# A nanobody against thioredoxin, one side chain at a time

The starting design is a 115-residue nanobody that rests all three of its binding loops, the CDRs, on a largely helical face of a thioredoxin from Bacteroidota.

Target sequence: MLLLFSTLNYQKMNLANKIESDQLTMINFHASCCGPCIAMKPHLDQTIANYGEAIHYERVDIDQNPGLAEIFEIRGVPTTMLFKKGQLKWRHSGVLSSQQLTEIVNENL

Starting design: QLQLVESGGGLVQAGGSMRLSCAASRNILLYIFGWHRQAPGKQRELVAKIGIFRTDYADSVKGRFTISRDNTKNTVYLQMNSLKVEDTAVYYCAALDGVVGEVYWGQGTQVTVSS

Every structure here, and every verdict on whether binding rises, falls or holds, is computed rather than measured. Residues are numbered sequentially along each chain, not by an antibody scheme.

CDR1 lies along the target helix that runs from K12 to E20, with the binder's L30 reaching across to the target's I71 and F72. CDR2 covers the target's I71, F72 and E73 and extends to the strand residues M81 and L88. CDR3 meets the target's F5, L8 and L68, and its D97 forms a salt bridge with K12.

Each design below makes one replacement in the current lead, the best design so far. The residue replaced is always the binder's.

## CDR2 and the patch around the target's F72

The first design makes the replacement F53->R, removing a ring that lies against the target's F72, E73, M81 and L88. What this does to predicted binding is weaken it severely. No reliable pose emerges, so the arginine's contacts are unknown. The patch is mostly nonpolar, and burying a charge there probably costs more than the nearby E73 could repay.

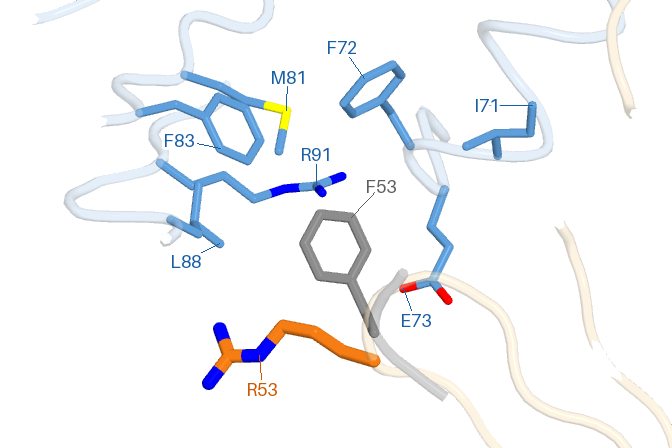
F53->R, with the old side chain in gray, the new one in orange, and target residues including F72, E73, M81 and L88 in blue. The close-ups each come from a single predicted structure, whose polar contacts are dashed; only those that persist from model to model count as bonds in the text.

F53->Y adds a hydroxyl to the same ring. The binder bearing it is predicted to engage the target less tightly than the current lead does. Its placement is also uncertain, but a plausible reading is that the hydroxyl finds neither room nor a hydrogen-bond partner near the target's M81 and L88.

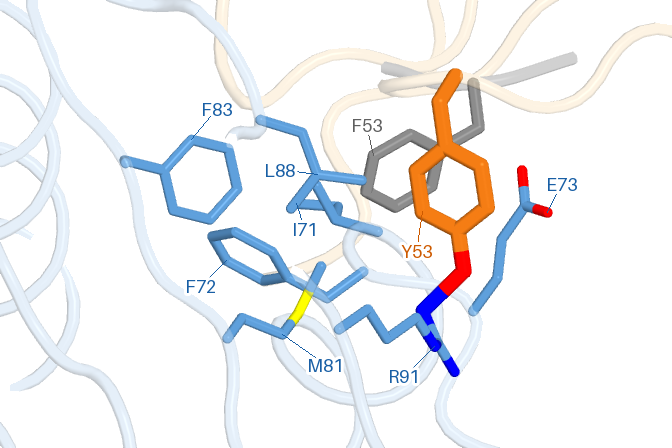
F53->Y among the target's F72, E73, M81 and L88.

## CDR3 near the target's N-terminus

V100->W puts the largest side chain in place of a valine that touches the target's F5 and L8. With this replacement, the modelled complex stays about as stable as before, and valine is retained.

The tryptophan sits against the target's L8 and N9. Elsewhere, the binder's I32 reaches the target's E70, and its G98 makes a backbone-to-backbone hydrogen bond with L68. The binder's D97 and V99, however, lose their packing against K12 and L68, respectively. Gains and losses seem to cancel.

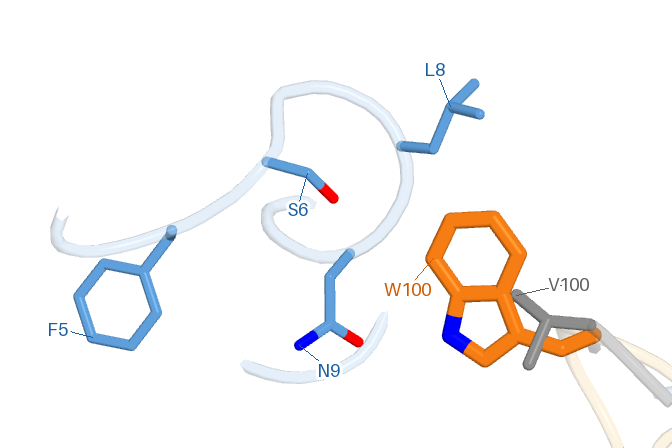
V100->W beside the target's F5, L8 and N9.

## CDR1 along the helix

L29->S shortens a leucine that lies over the target's A16, I19 and E20. Of the two, the current lead and the serine variant, the better predicted binder is the current lead. The variant has no dependable pose, though a small polar side chain would presumably leave the nonpolar surface of A16 and I19 uncovered.

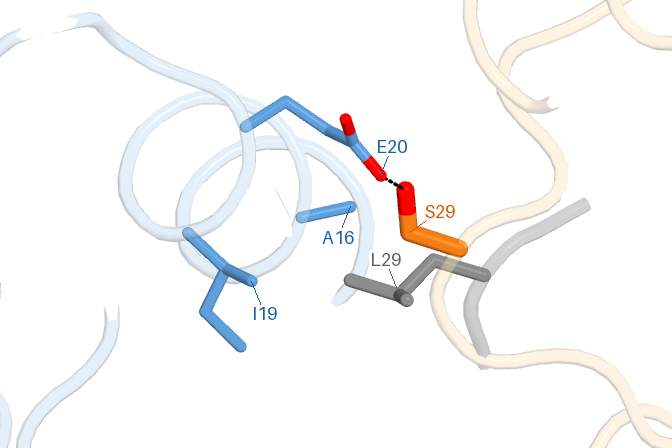
L29->S next to the target's A16, I19 and E20.

L30->I reshapes a leucine wedged between two target helices, with K12, L15 and A16 on one side and I71 and F72 on the other. Incorporating it is expected to reduce affinity. There is no trustworthy structure to inspect. Isoleucine matches leucine in size but branches closer to the backbone, which suggests that this site is sensitive to shape.

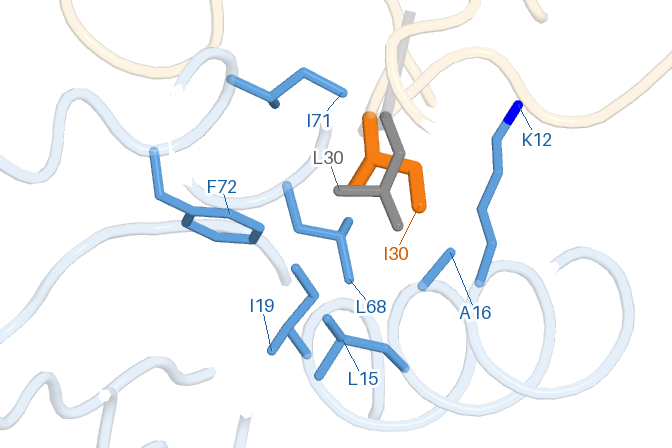
L30->I among the target's K12, L15, A16, I71 and F72.

L30->W gives that same wedged position a double ring. In silico, the variant's affinity declines steeply relative to the current lead. Again the pose is unresolved. Tryptophan is probably too bulky for the space between the helices, and leucine stays.

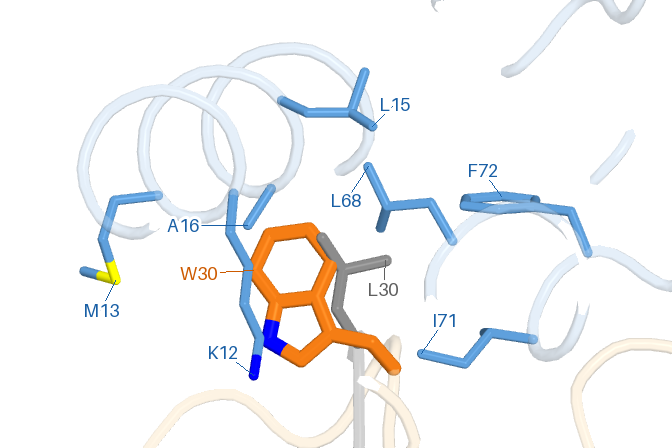
L30->W with the target's K12, L15, A16, I71 and F72.

## CDR2 over the target's I71 and F72

F53->L trades the ring that touches the target's F72, E73, M81 and L88 for an aliphatic side chain. What this does to computed binding is leave it about as is, so phenylalanine remains.

Leucine keeps F72, E73 and L88 but misses M81. The binder's I52 picks up the target's F83, while its Y31 and D97 stop packing against K12. Aromaticity appears to be optional at position 53, provided the side chain is nonpolar and reaches far enough.

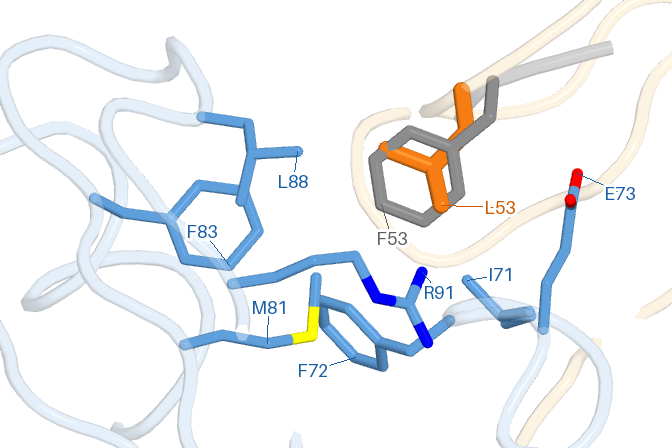
F53->L beside the target's F72, E73, M81, F83 and L88.

Next door, I52->L alters a residue that rests on the target's I71 and F72. The binder bearing it is predicted to engage the target more tightly than the starting design does. It becomes the current lead, and L52 is carried forward.

Leucine touches the same target residues, and the only other difference is that the binder's Y31 no longer packs against K12. The contacts do not explain the gain. Moving the branch point outward may simply let the side chain settle more comfortably.

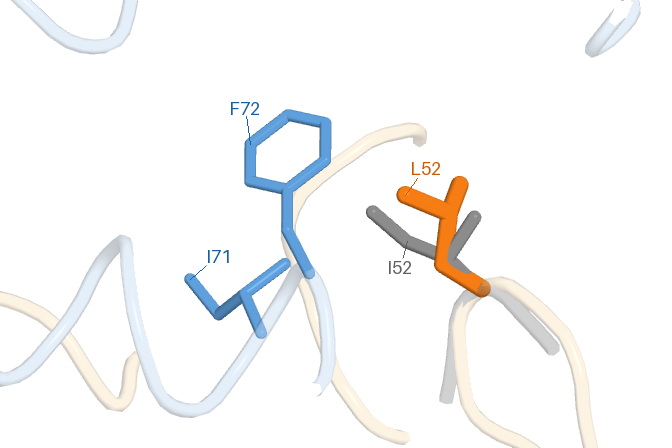
I52->L against the target's I71 and F72.

On this background, F53->V puts a short, branched side chain where the ring spans the target's F72, E73, M81 and L88. Owing to this replacement, the modelled complex weakens sharply. The variant cannot be placed with confidence. Valine is nonpolar, but it is probably too short to reach across the patch.

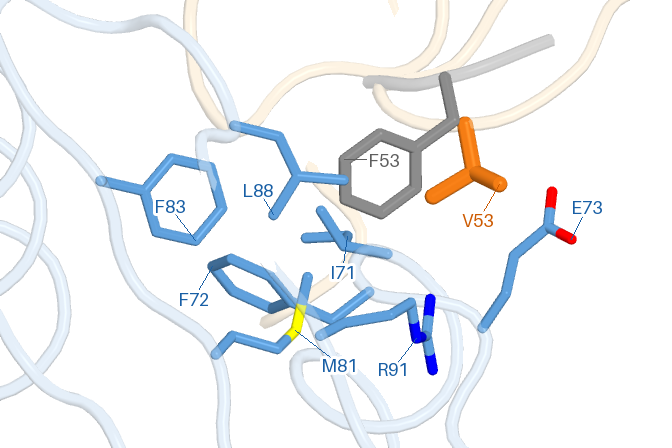
F53->V with the target's F72, E73, M81 and L88.

F53->I replaces the same ring with a side chain one carbon larger than valine. Between the current lead and this variant, the better predicted binder is the current lead.

Isoleucine holds on to the target's F72 and E73 but loses both M81 and L88, although the binder's L52 gains F83. Leucine at position 53 still reaches L88, so the series suggests that reach toward the strands matters and that branching near the backbone suits this site poorly.

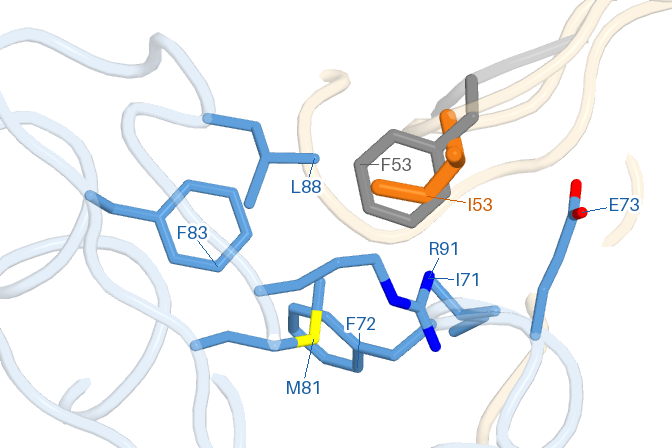
F53->I near the target's F72, E73, M81, F83 and L88.

## CDR1 and the target's K12

Y31->D replaces a tyrosine that hydrogen-bonds to the target's K12. Incorporating it is expected to boost affinity, and the current lead now carries I52->L + Y31->D.

The aspartate forms a salt bridge with K12. The tyrosine ring has no packing contact with that lysine once L52 is present, so there is probably little to lose in removing it. A charged partner in place of a neutral one likely accounts for the gain.

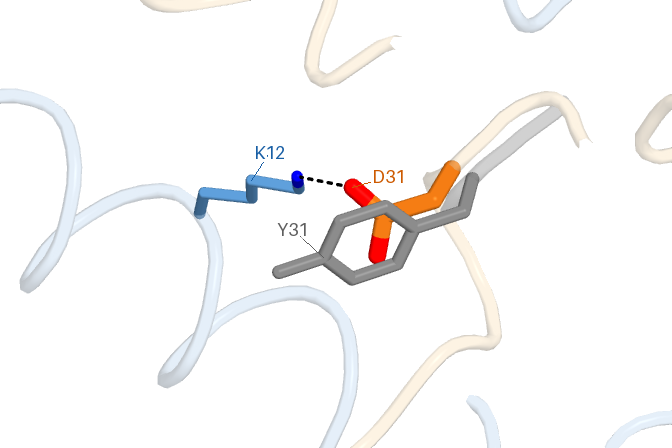
Y31->D beside the target's K12.

## CDR3 across the helices

V100->T swaps a methyl for a hydroxyl on a valine that, in the current lead, rests against the target's L8. In silico, the variant's affinity declines relative to that lead. Threonine loses L8 and only grazes the target's F5. Since its shape is close to valine's, the likely cause is added polarity on a greasy surface.

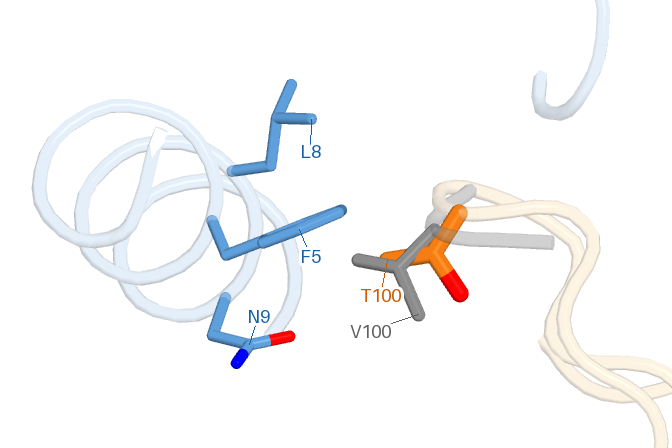
V100->T near the target's F5, L8 and N9.

D97->T removes an aspartate that both lies against the target's K12 and forms a salt bridge with it. What this does to predicted binding is leave it roughly unchanged, and the lead keeps D97.

Position 97 now meets K12 through a backbone hydrogen bond, and the binder's L30 gains one to the same lysine. Meanwhile, the binder's V99 loses its hold on L8, K12 and L68. The new hydrogen bonds may offset these losses, and with D31 available, the charge at position 97 may be dispensable.

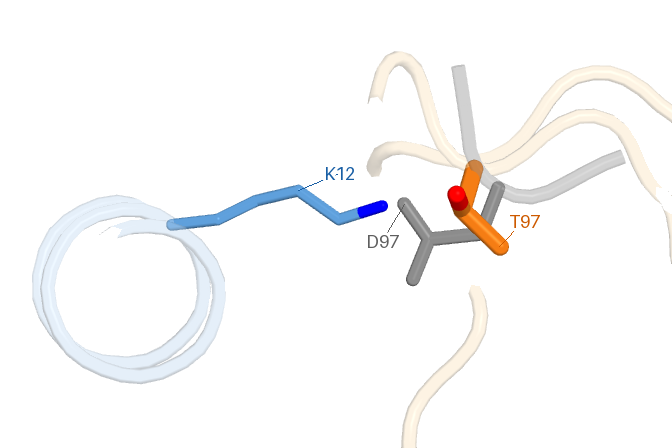
D97->T next to the target's K12.

V99->L lengthens a valine nestled among the target's L8, K12 and L68. The binder bearing it is predicted to engage the target less tightly than the current lead does. Leucine has the same neighbors, and the binder's L30 even gains a backbone hydrogen bond to K12, so the contacts leave the decline unexplained. The extra bulk may fit awkwardly.

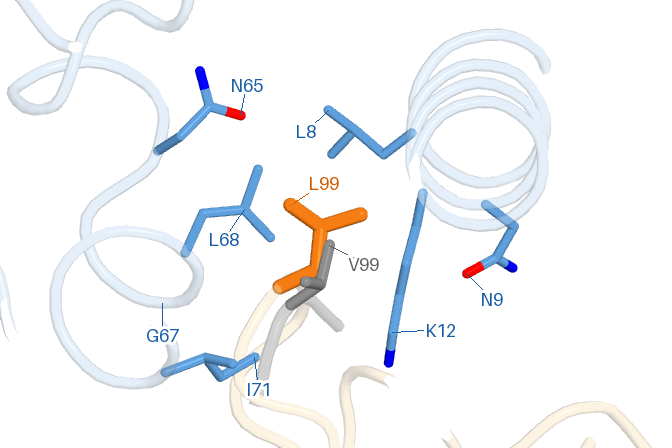
V99->L among the target's L8, K12 and L68.

V100->Y places a phenol ring where valine meets the target's L8. Owing to this replacement, the computed complex weakens.

Tyrosine touches both F5 and L8, and the backbone hydrogen bond between the binder's L30 and K12 appears again. But the binder's F53, D97 and V99 lose their packing against M81, K12 and L68, respectively. Accommodating the ring may shift the binder at a cost elsewhere. Size alone is an unlikely explanation, because tryptophan is tolerated here in the starting design.

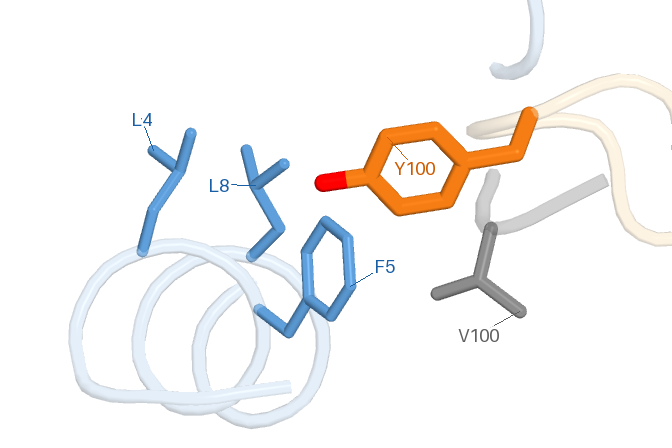
V100->Y beside the target's L4, F5 and L8.

V99->M offers a flexible, unbranched chain to the target's L8, K12 and L68 in place of valine. Of the two designs, the better predicted binder is the current lead. Methionine keeps all of valine's partners, so once more the contacts give no clear reason. Ordering a long, mobile side chain may carry a cost that compact valine avoids.

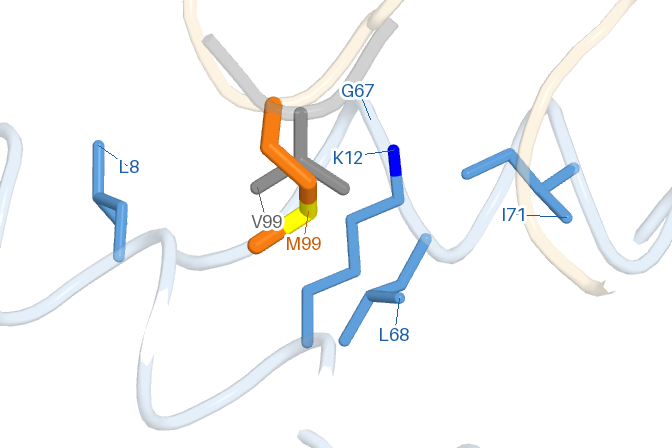
V99->M with the target's L8, K12 and L68.

V99->W brings a broad, rigid ring to the same valine site. Incorporating it is expected to reduce affinity. Tryptophan retains only the target's L8, and the binder's D97 stops packing against K12. Leucine, methionine and tryptophan all rank below valine, which points to a site with little spare room.

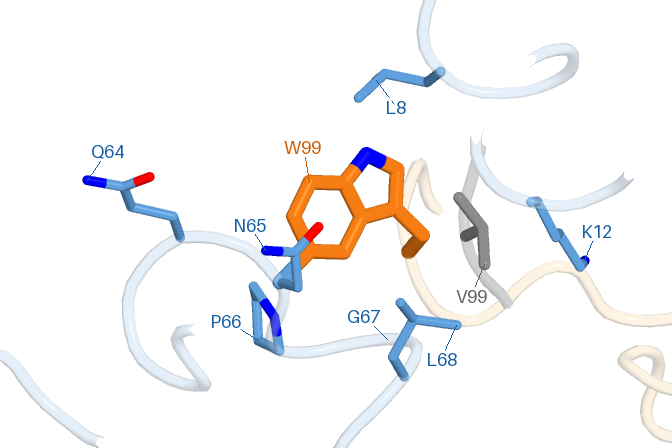
V99->W near the target's L8, K12, G67 and L68.

G98->P replaces a glycine that only brushes the target's G67. In silico, the variant's affinity improves over the current lead, and P98 joins L52 and D31 in the new lead.

The proline ring lies against the target's G67, E70 and I71. The binder's V99 now reaches G67 too, and its L30 gains the backbone hydrogen bond to K12. Proline probably helps by covering helix surface that glycine leaves bare, and it may also stiffen the loop in a shape suited to binding.

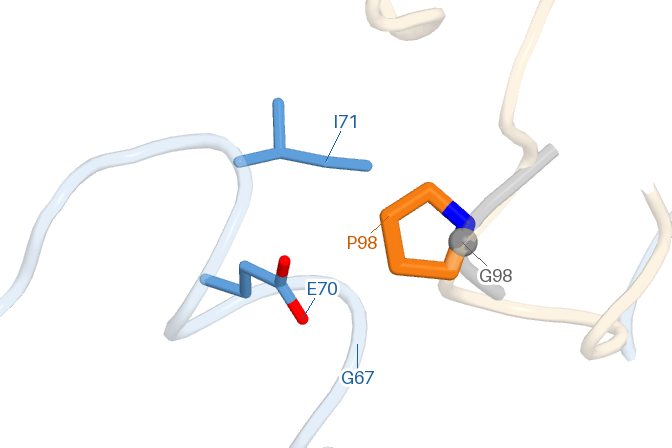
G98->P against the target's G67, E70 and I71.

E102->K reverses the charge of a residue in glancing contact with the target's F5. What this does to modelled binding is leave it much as it is, so E102 stays. The lysine makes no lasting contact with the target, suggesting that this position is too peripheral for its charge to matter.

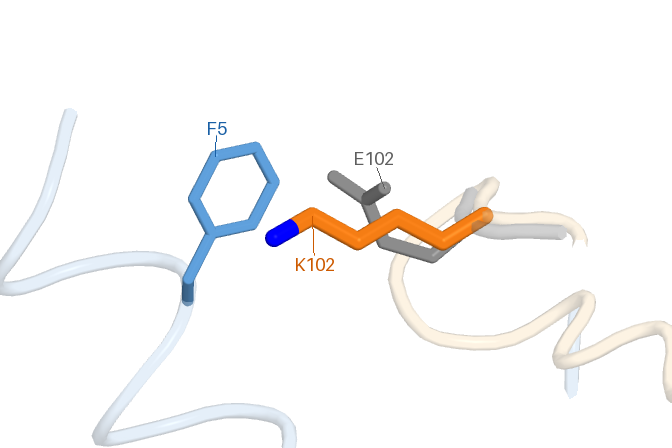
E102->K near the target's F5.

## The interface as a whole

The best design in the series carries I52->L + Y31->D + G98->P, one replacement in each CDR, and its predicted binding is far better than that of the starting design.

Final design: QLQLVESGGGLVQAGGSMRLSCAASRNILLDIFGWHRQAPGKQRELVAKIGLFRTDYADSVKGRFTISRDNTKNTVYLQMNSLKVEDTAVYYCAALDPVVGEVYWGQGTQVTVSS

Its interface is modelled with confidence. The binder's L30, L52 and P98 converge on the target's I71, while its L30, D31, D97 and V99 surround K12. At the edges, the binder's N27 hydrogen-bonds to E20, its R54 forms a salt bridge with E73, and its V100 now rests on F5 and N9. Some like charges remain close, with the binder's R26 near the target's K12 and its R54 near R75, but no design tests their effect.

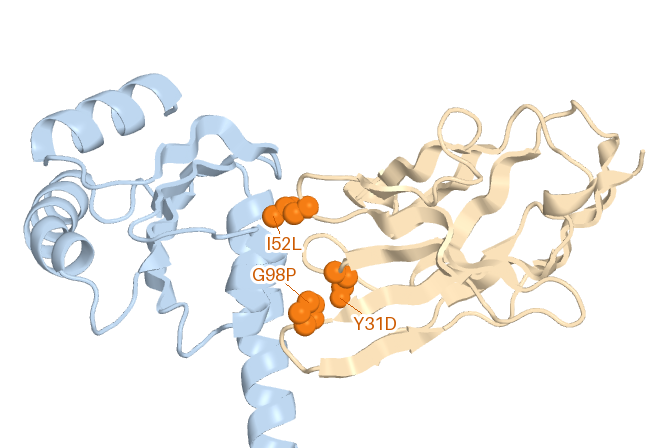
The final complex, with the target in pale blue, the binder in pale orange, and the side chains of L52, D31 and P98 as orange spheres.

## What this target wants from a binder

The predictions favor closely fitted nonpolar side chains around the target's I71 and F72. That means leucine over isoleucine at binder positions 30 and 52, and proline over glycine at 98. Position 53 does best with phenylalanine or leucine, both of which reach the target's L88. Leucine at 29 and a compact valine at 99 extend this nonpolar cover along the helices.

They also favor an acidic partner for the target's K12, supplied by aspartate at binder position 31. With that in place, position 97 accepts threonine as readily as aspartate. Position 100 is served by valine, with tryptophan comparable in the starting design, and position 102 tolerates either charge.

The computed rankings argue most strongly against tryptophan at 30 and arginine or valine at 53. They also disfavor tyrosine or isoleucine at 53, serine at 29, larger side chains at 99, and threonine or tyrosine at 100. Across this face of thioredoxin, they favor a side chain of the matching shape over one that is merely bigger.